# Substitutions in a minibinder against MCUb

The target is the calcium uniporter regulatory subunit MCUb.

Target sequence: QVLCVKLCESLKCYQAHLYSTVAPPDEVTVSYRHGLPLITLTLPSRNERCQFVVKPMLSTVGSFLQDVQNEDKGVKNAAIFTADGSEIATSTLMGFLLMNDFKLVINKITYDVQCP

Starting binder: GLSEKEIKELVLKLAKKYAKEIKKELGPIAPLFPKYIIMFAIKKKNKGEKITKEVLEKIFLREFEVNKVGSPLSQ

The two are predicted to dock like this:
Amino acid sequence: QVLCVKLCESLKCYQAHLYSTVAPPDEVTVSYRHGLPLITLTLPSRNERCQFVVKPMLSTVGSFLQDVQNEDKGVKNAAIFTADGSEIATSTLMGFLLMNDFKLVINKITYDVQCP
Amino acid sequence: GLSEKEIKELVLKLAKKYAKEIKKELGPIAPLFPKYIIMFAIKKKNKGEKITKEVLEKIFLREFEVNKVGSPLSQ
């Protein structure tokens, strides 16, 4: 979102800073809204960021990955690994996954995900 | 704020208080709910949040409500 800024000599620098602080399209982020975790990512076939709402005690790694694939058939494979590279079982509840940083792999691209 | 020991003790008290409701809504995963709340609260404490009794009770009730099937927040 572009801020409406009064004209000033540093407008170009301010605009460049705004764009550089907006999350890059390819990052995977975790945030919370009304107590629910939101996982935000850019799907390979879409040029927009998408948010997936996660119920910590009802969503599993498997159901989350299926939701991602259902949103974009260009997702041919997806998996989640611990930060040190061990694959996480698809039966794992998302609430426990989100206790620690992890790696999300989509179509052989690895995203390092920090969990607040 | 509460210590880790106090967090565990209070969460177990809350889990006993709401045991029937938790089992009804979460079914076979109900025993994992207190563990999840304890871990969630300890993580927030370790990141510098002050966890009081009132805060922990709010976390417990909010997390229970948002994890119900059909919760408005999940839609």

All structures and binding effects here are computed predictions, and none has been measured.

## Trial 1: Lys35Glu/Met39Ala/Phe40Ser

In the binder's second helix, Lys35 rests on the target's Phe96, Phe40 on its Met99, and Met39 on both. Computed binding goes down, so the starting design remains the baseline. Ala39 and Ser40 still reach Met99, but position 39 loses Phe96 and Glu35 only grazes it. The shorter side chains probably cover this hydrophobic patch less well.

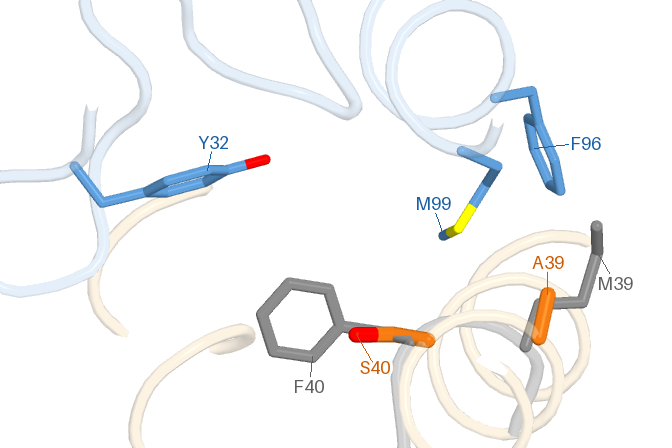
Met39Ala and Phe40Ser near the target's Phe96 and Met99, with old side chains gray, new ones orange and target residues blue. These views use one predicted model apiece and draw its polar contacts as dashes; the discussion ignores those that don't recur across predictions.

## Trial 2: Lys68Glu

Lys68, in the binder's tail loop, hydrogen-bonds through its backbone to the target's Lys55. The substitution sends computed binding down. The pose shifts and Glu68 makes no lasting contact. An acid near a lysine sounds attractive, but this was a backbone bond, which may depend more on how the loop sits.

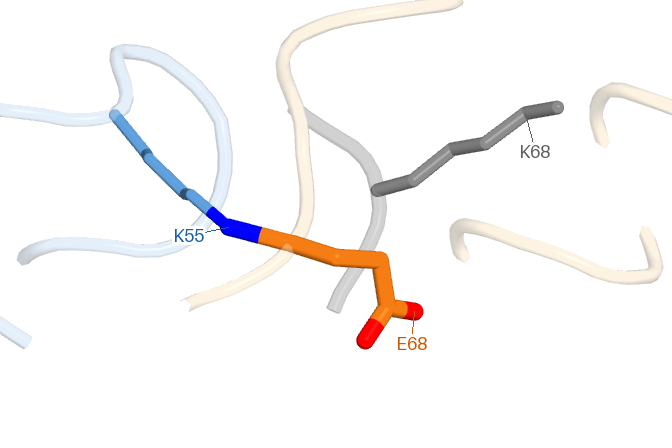
Lys68Glu beside the target's Lys55.

## Trial 3: Leu12Glu/Ile22Leu/Val69Pro

Leu12 and Ile22, in the binder's first helix, have no steady hold on the target, while Val69 in the tail lies against the target's Leu58. Computed binding goes up, and this becomes the baseline. Pro69 keeps the Leu58 contact and the other two stay off the interface, so their contacts don't explain the gain. Proline may stiffen the loop, but its effect is not isolated.

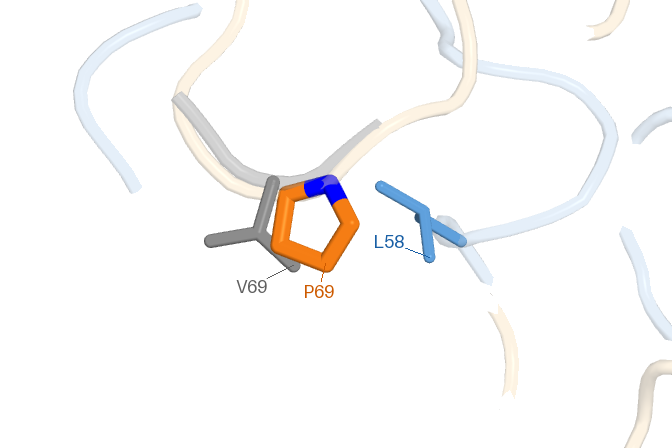
Val69Pro beside the target's Leu58.

## Trial 4: Asn67Phe

Asn67, at the end of the binder's third helix, touches the target's Met57 and hydrogen-bonds to its backbone. With phenylalanine, computed binding goes down. The ring contacts Met57 and Leu58, but the hydrogen bond disappears, as do those from the binder's Lys68 and Ser71 to the target's Lys55. A rigid ring here may displace the tail.

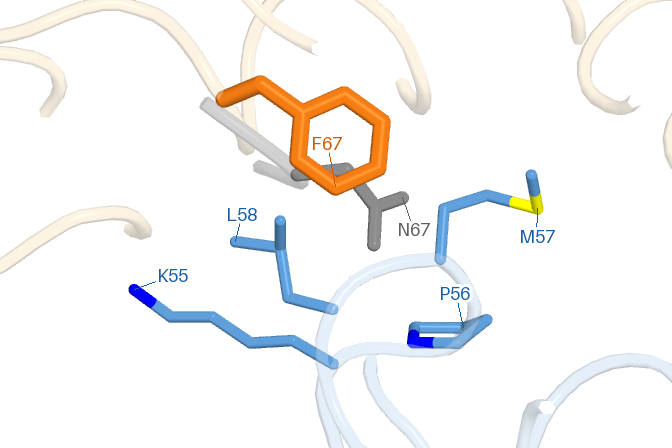
Asn67Phe against the target's Lys55 to Leu58.

## Trial 5: Lys43Val

The binder's Lys43 touches the target's Met99 and hydrogen-bonds to the backbone of Leu98, Met99, Cys115 and Pro116. Computed binding drops. Valine keeps only the Met99 packing, having neither the reach nor an amine for backbone carbonyls. The binder's Lys44 and Lys47 pick up bonds to the target's C-terminal end, apparently without compensating.

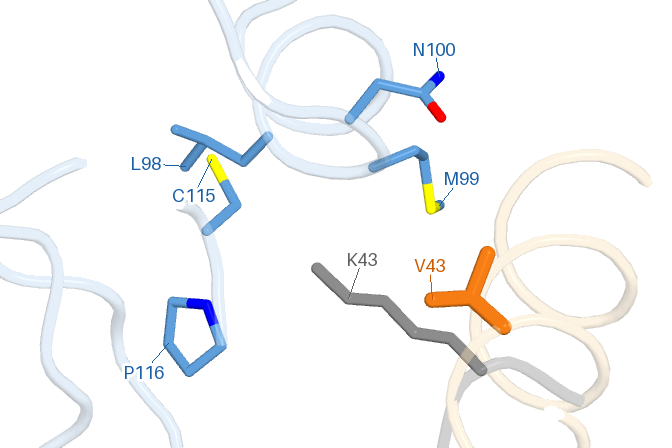
Lys43Val near the target's Leu98, Met99, Cys115 and Pro116.

## Trial 6: Lys35Asp/Phe40Tyr/Ser71Leu

The binder's Lys35 and Phe40 sit on the target's Phe96 and Met99 respectively, and Ser71 hydrogen-bonds to its Lys55. Together, the substitutions take computed binding down. Asp35 and Tyr40 keep their partners in a shifted pose, while Leu71 trades the Lys55 bonds for packing on the target's Glu9 and Tyr14. Any of the three could be responsible.

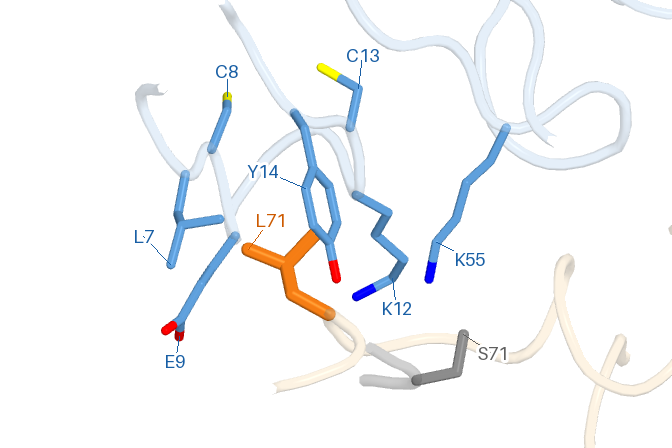
Ser71Leu near the target's Glu9, Tyr14 and Lys55.

## Trial 7: Phe33Trp/Phe40Trp/Glu63Asp/Asn67Tyr

The binder's Phe33 and Asn67 both meet the target's Met57, Phe40 meets Met99, and Glu63 brushes Gly35 and Pro56. Computed binding goes down sharply. No reliable complex emerges, so there are no new contacts to read. Three larger aromatics at once may overcrowd the interface.

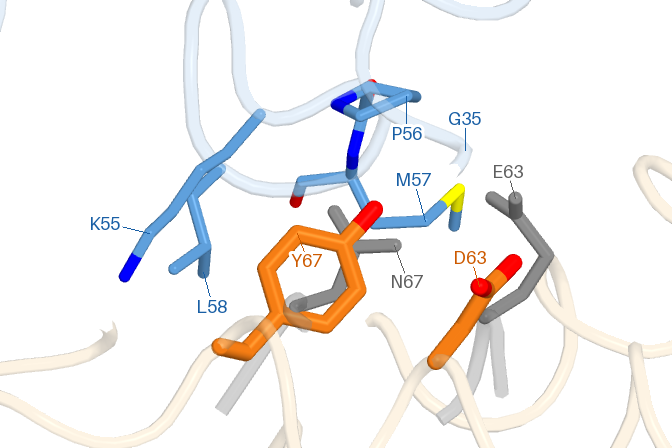
Asn67Tyr and Glu63Asp near the target's Gly35, Pro56 and Met57.

## Trial 8: Leu32Val/Tyr36Asp/Arg62Met/Leu73Thr

The binder's Tyr36 spans the target's Pro56, Met57, Gly95, Phe96 and Met99. Leu32 also touches Phe96, Arg62 bonds to the target's His34 backbone, and Leu73 leans on its Lys55. The result is a steep fall in computed binding, with no dependable pose. Putting a short acid in a largely nonpolar site makes Tyr36Asp the main suspect, though it is not tested alone.

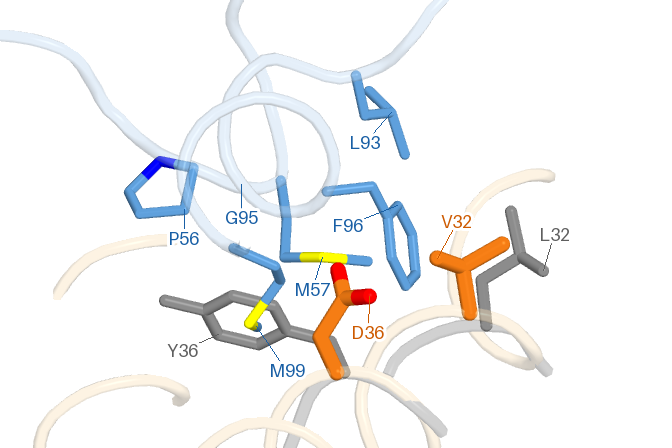
Tyr36Asp and Leu32Val near the target's Met57, Phe96 and Met99.

## Trial 9: Glu63Tyr

Glu63, in the binder's third helix, only skims the target's Gly35 and Pro56. Computed binding goes far down. Yet Tyr63 packs against both and hydrogen-bonds to the Gly35 backbone, while the binder's Ser71 loses a bond to the target's Lys55. These contacts hardly explain so large a loss.

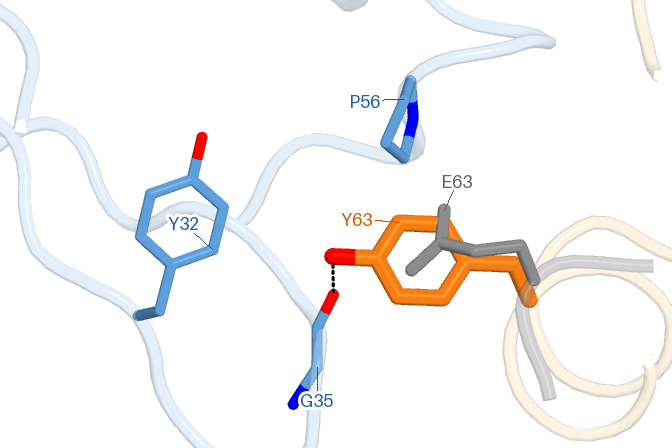
Glu63Tyr beside the target's Gly35 and Pro56.

## Trial 10: Glu63Leu

The same lightly engaged glutamate becomes leucine. Computed binding goes down, though less than with tyrosine. Leu63 touches the target's Gly35, and the binder's Leu73 gains the target's Leu7. Since both replacements add contact and still lose ground, glutamate's charge or polarity may matter more here than packing.

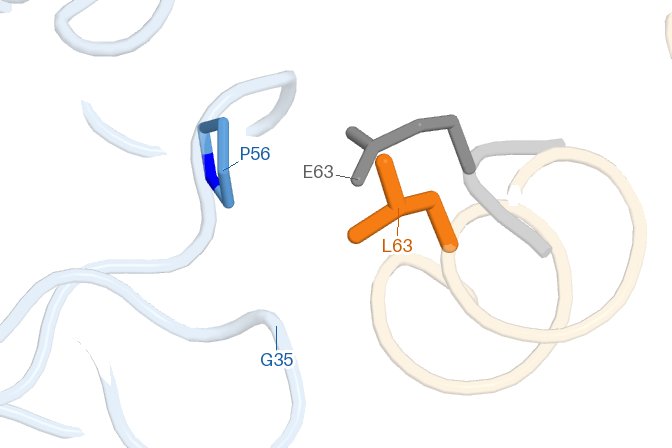
Glu63Leu beside the target's Gly35 and Pro56.

## Trial 11: Met39Lys/Asn67Met/Pro69Ile/Gln75Asn

The binder's Met39 covers the target's Phe96 and Met99, Asn67 bonds to Met57, Pro69 touches Leu58, and Gln75 grazes Arg33 and His34. Computed binding plunges, and the binder cannot be placed with confidence. A charge on the hydrophobic patch at position 39 is one plausible cause, and losing the proline's rigidity is another.

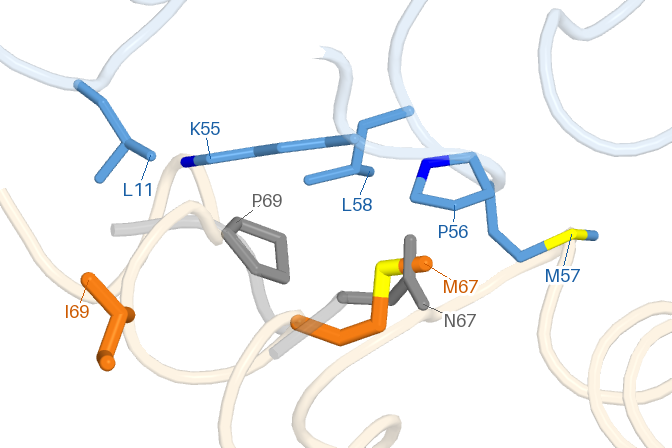
Asn67Met and Pro69Ile near the target's Lys55 to Leu58.

## Trial 12: Ile29Asn

Ile29, in the loop before the binder's second helix, rests on the target's Met57. Computed binding goes up, and Asn29 joins the baseline. It hydrogen-bonds to the Met57 backbone and packs against the target's Leu93. The amide probably satisfies a backbone polar group that isoleucine could not.

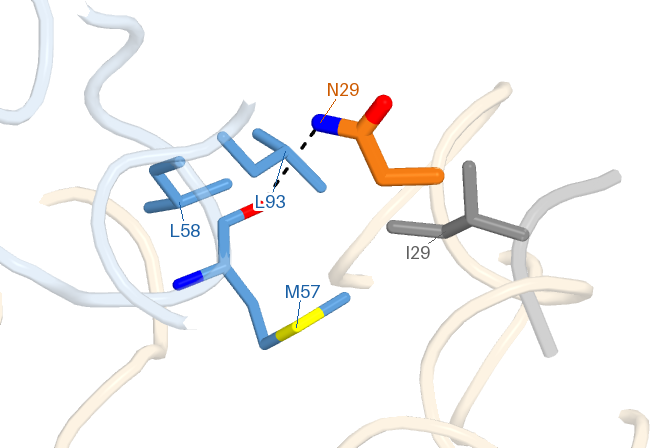
Ile29Asn near the target's Met57, Leu58 and Leu93.

## Trial 13: Phe64Leu

Phe64, in the binder's third helix, has no steady target contact. Computed binding is essentially unchanged, and the baseline keeps phenylalanine. Leu64 also stays off the target, and a new contact between the binder's Leu26 and the target's Met57 brings no clear benefit.

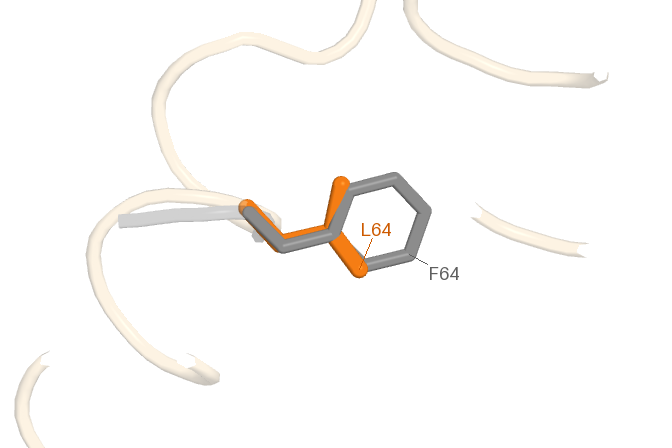
Phe64Leu, with no target residue close enough to draw.

## Trial 14: Phe40Lys/Asn67Met/Ser71Leu/Gln75Asn

The binder's Phe40 touches the target's Met99, Asn67 bonds to the Met57 backbone, Ser71 bonds through its backbone to Lys55, and Gln75 brushes His34. Computed binding goes up, and all four substitutions are carried forward.

Met67 gives up the hydrogen bond but lies along the target's Lys55, Pro56, Met57 and Leu58, while Leu71 reaches its Leu7 and Tyr14. The binder's Gly70 now bonds to Lys55, and Pro72 meets the target's Leu36. Lys40 and Asn75 make little or no contact. Broader nonpolar packing around the tail is a likely reason, but Met67 and Leu71 each appeared in a losing combination earlier, so context seems to matter.

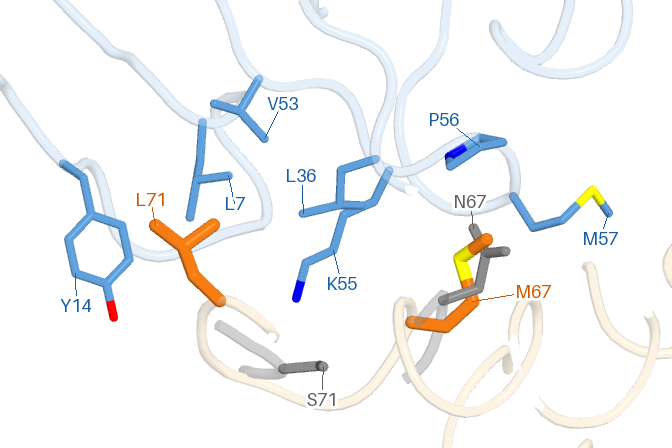
Asn67Met and Ser71Leu near the target's Leu7, Tyr14 and Lys55 to Met57.

## Trial 15: Tyr36Arg

The binder's Tyr36 bridges the target's Pro56 and Met57 on one side and Gly95, Phe96 and Met99 on the other. This single substitution drives computed binding far down and leaves no trustworthy pose. Like aspartate earlier, arginine brings a charge where an aromatic ring seems to be needed.

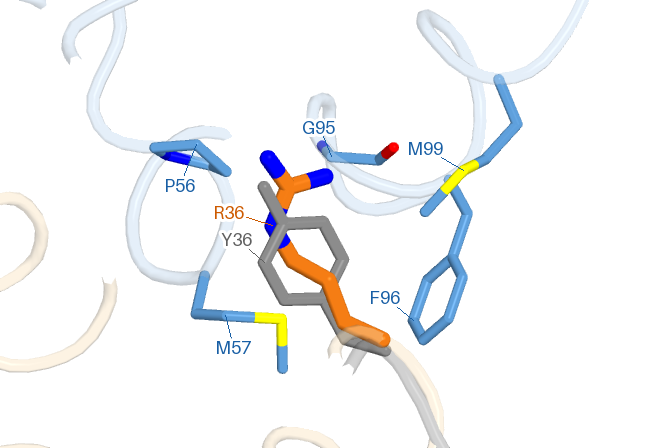
Tyr36Arg among the target's Pro56, Met57, Gly95, Phe96 and Met99.

## Trial 16: Leu32Lys/Met67Arg/Leu73Phe

The binder's Leu32 contacts the target's Phe96, Met67 lines Lys55 to Leu58, and Leu73 touches His34. Computed binding falls heavily, with no convincing complex. Two nonpolar contacts become charged, and Arg67 could also be repelled by Lys55, though the effects cannot be separated.

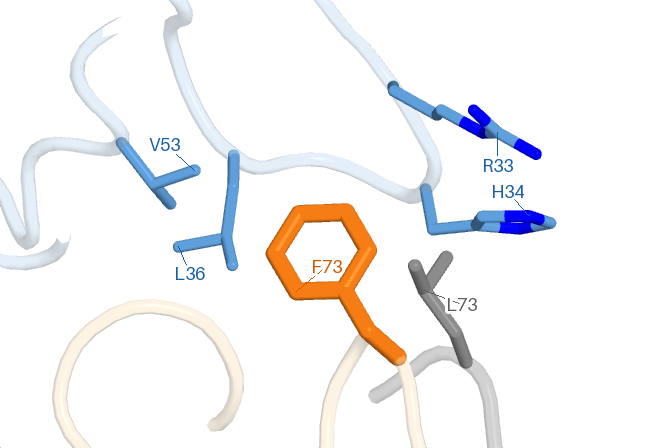
Leu73Phe near the target's Arg33, His34, Leu36 and Val53.

## Trial 17: Leu32Met/Phe33Leu/Lys47Gly

In the binder's second helix, Leu32 meets the target's Phe96, Phe33 meets Met57, and Lys47 just reaches Pro116. Computed binding goes down by a wide margin. Met32 keeps Phe96 and adds Leu93, Leu33 keeps Met57, and the binder's Met67 loses Leu58. Such modest contact changes don't account for the drop. Losing the ring or weakening the helix with glycine might contribute.

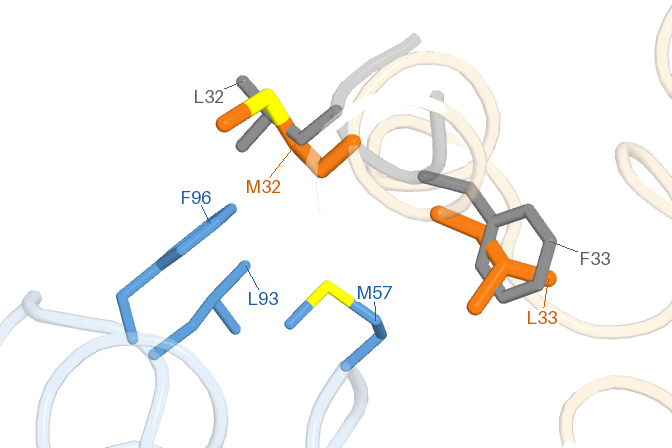
Leu32Met and Phe33Leu near the target's Met57, Leu93 and Phe96.

## Trial 18: Lys40His/Met67Tyr/Pro72Val

The binder's Lys40 skims the target's Tyr32 and Met99, Met67 follows Lys55 to Leu58, and Pro72 sits on Leu36. A large drop in computed binding follows. His40 packs against Met99, and Tyr67 bonds to the Met57 backbone but loses Pro56. Val72 loses hold, and the binder's Lys68 and Gly70 no longer bond to Lys55. As with Phe67, a ring may unseat the tail, although removing the proline could too.

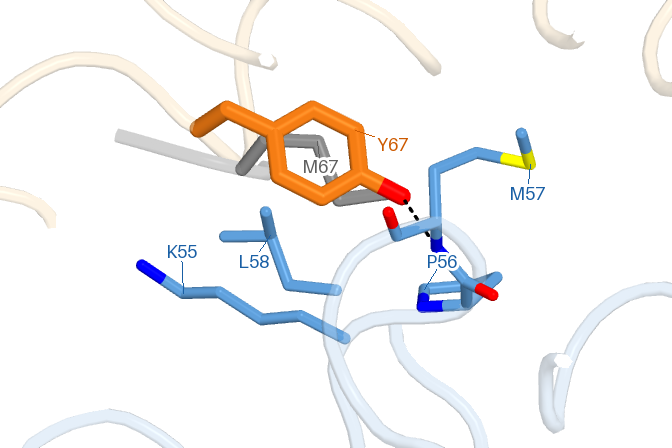
Met67Tyr against the target's Lys55 to Leu58.

## Trial 19: Lys35Glu/Lys43Val/Glu63Ile/Pro72Ile

The binder's Lys35 touches the target's Phe96, Lys43 bonds to the backbone of Met99 and Pro116, Glu63 brushes Gly35 and Pro56, and Pro72 contacts Leu36. Computed binding goes down steeply, and no pose is well supported. Lys43Val and a nonpolar residue at position 63 were each unfavorable alone, so their costs may be adding up.

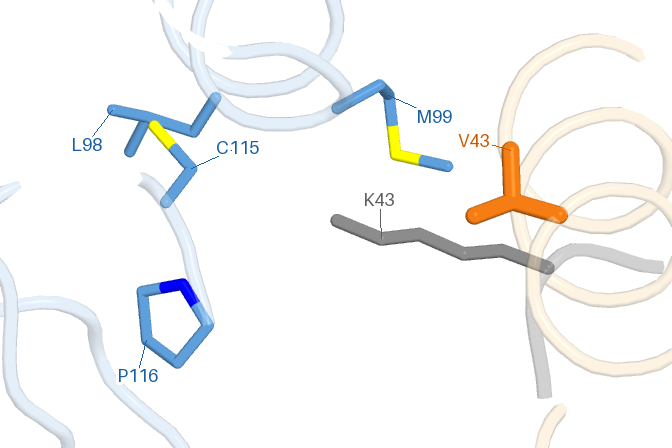
Lys43Val near the target's Leu98, Met99, Cys115 and Pro116.

## The final design

The best design comes from trial 14 and carries Leu12Glu/Ile22Leu/Ile29Asn/Phe40Lys/Asn67Met/Val69Pro/Ser71Leu/Gln75Asn. Its computed binding is far above that of the start, and its interface is predicted with confidence.

Final binder: GLSEKEIKELVEKLAKKYAKELKKELGPNAPLFPKYIIMKAIKKKNKGEKITKEVLEKIFLREFEVMKPGLPLSN

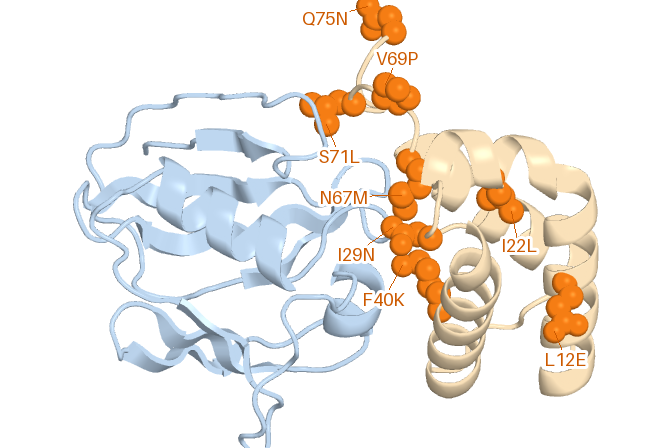
The final complex, with the target pale blue, the binder pale orange and side chains that differ from the start as orange spheres.

## What MCUb wants from a binder

The predictions favor a largely nonpolar helix face over the target's Met57, Phe96 and Met99, centered on the binder's Tyr36. Leu32, Phe33, Lys35 and Met39 support it, although these were only changed in combinations. At the edges, they favor side chains that hydrogen-bond to the target's backbone: Asn29 for Met57, and the long Lys43 for Met99 and Pro116.

Near the tail, the favored arrangement has a flexible Met67 along the target's Lys55 to Leu58, Leu71 on its Leu7 and Tyr14, and Pro72 on its Leu36. The backbone of the binder's Lys68 and Gly70 stays bonded to Lys55.

The predictions argue against a charge at binder position 36, valine at 43, a ring at 67 and glutamate at 68. They also disfavor replacing Glu63 with an aromatic or aliphatic residue, even when that adds contacts.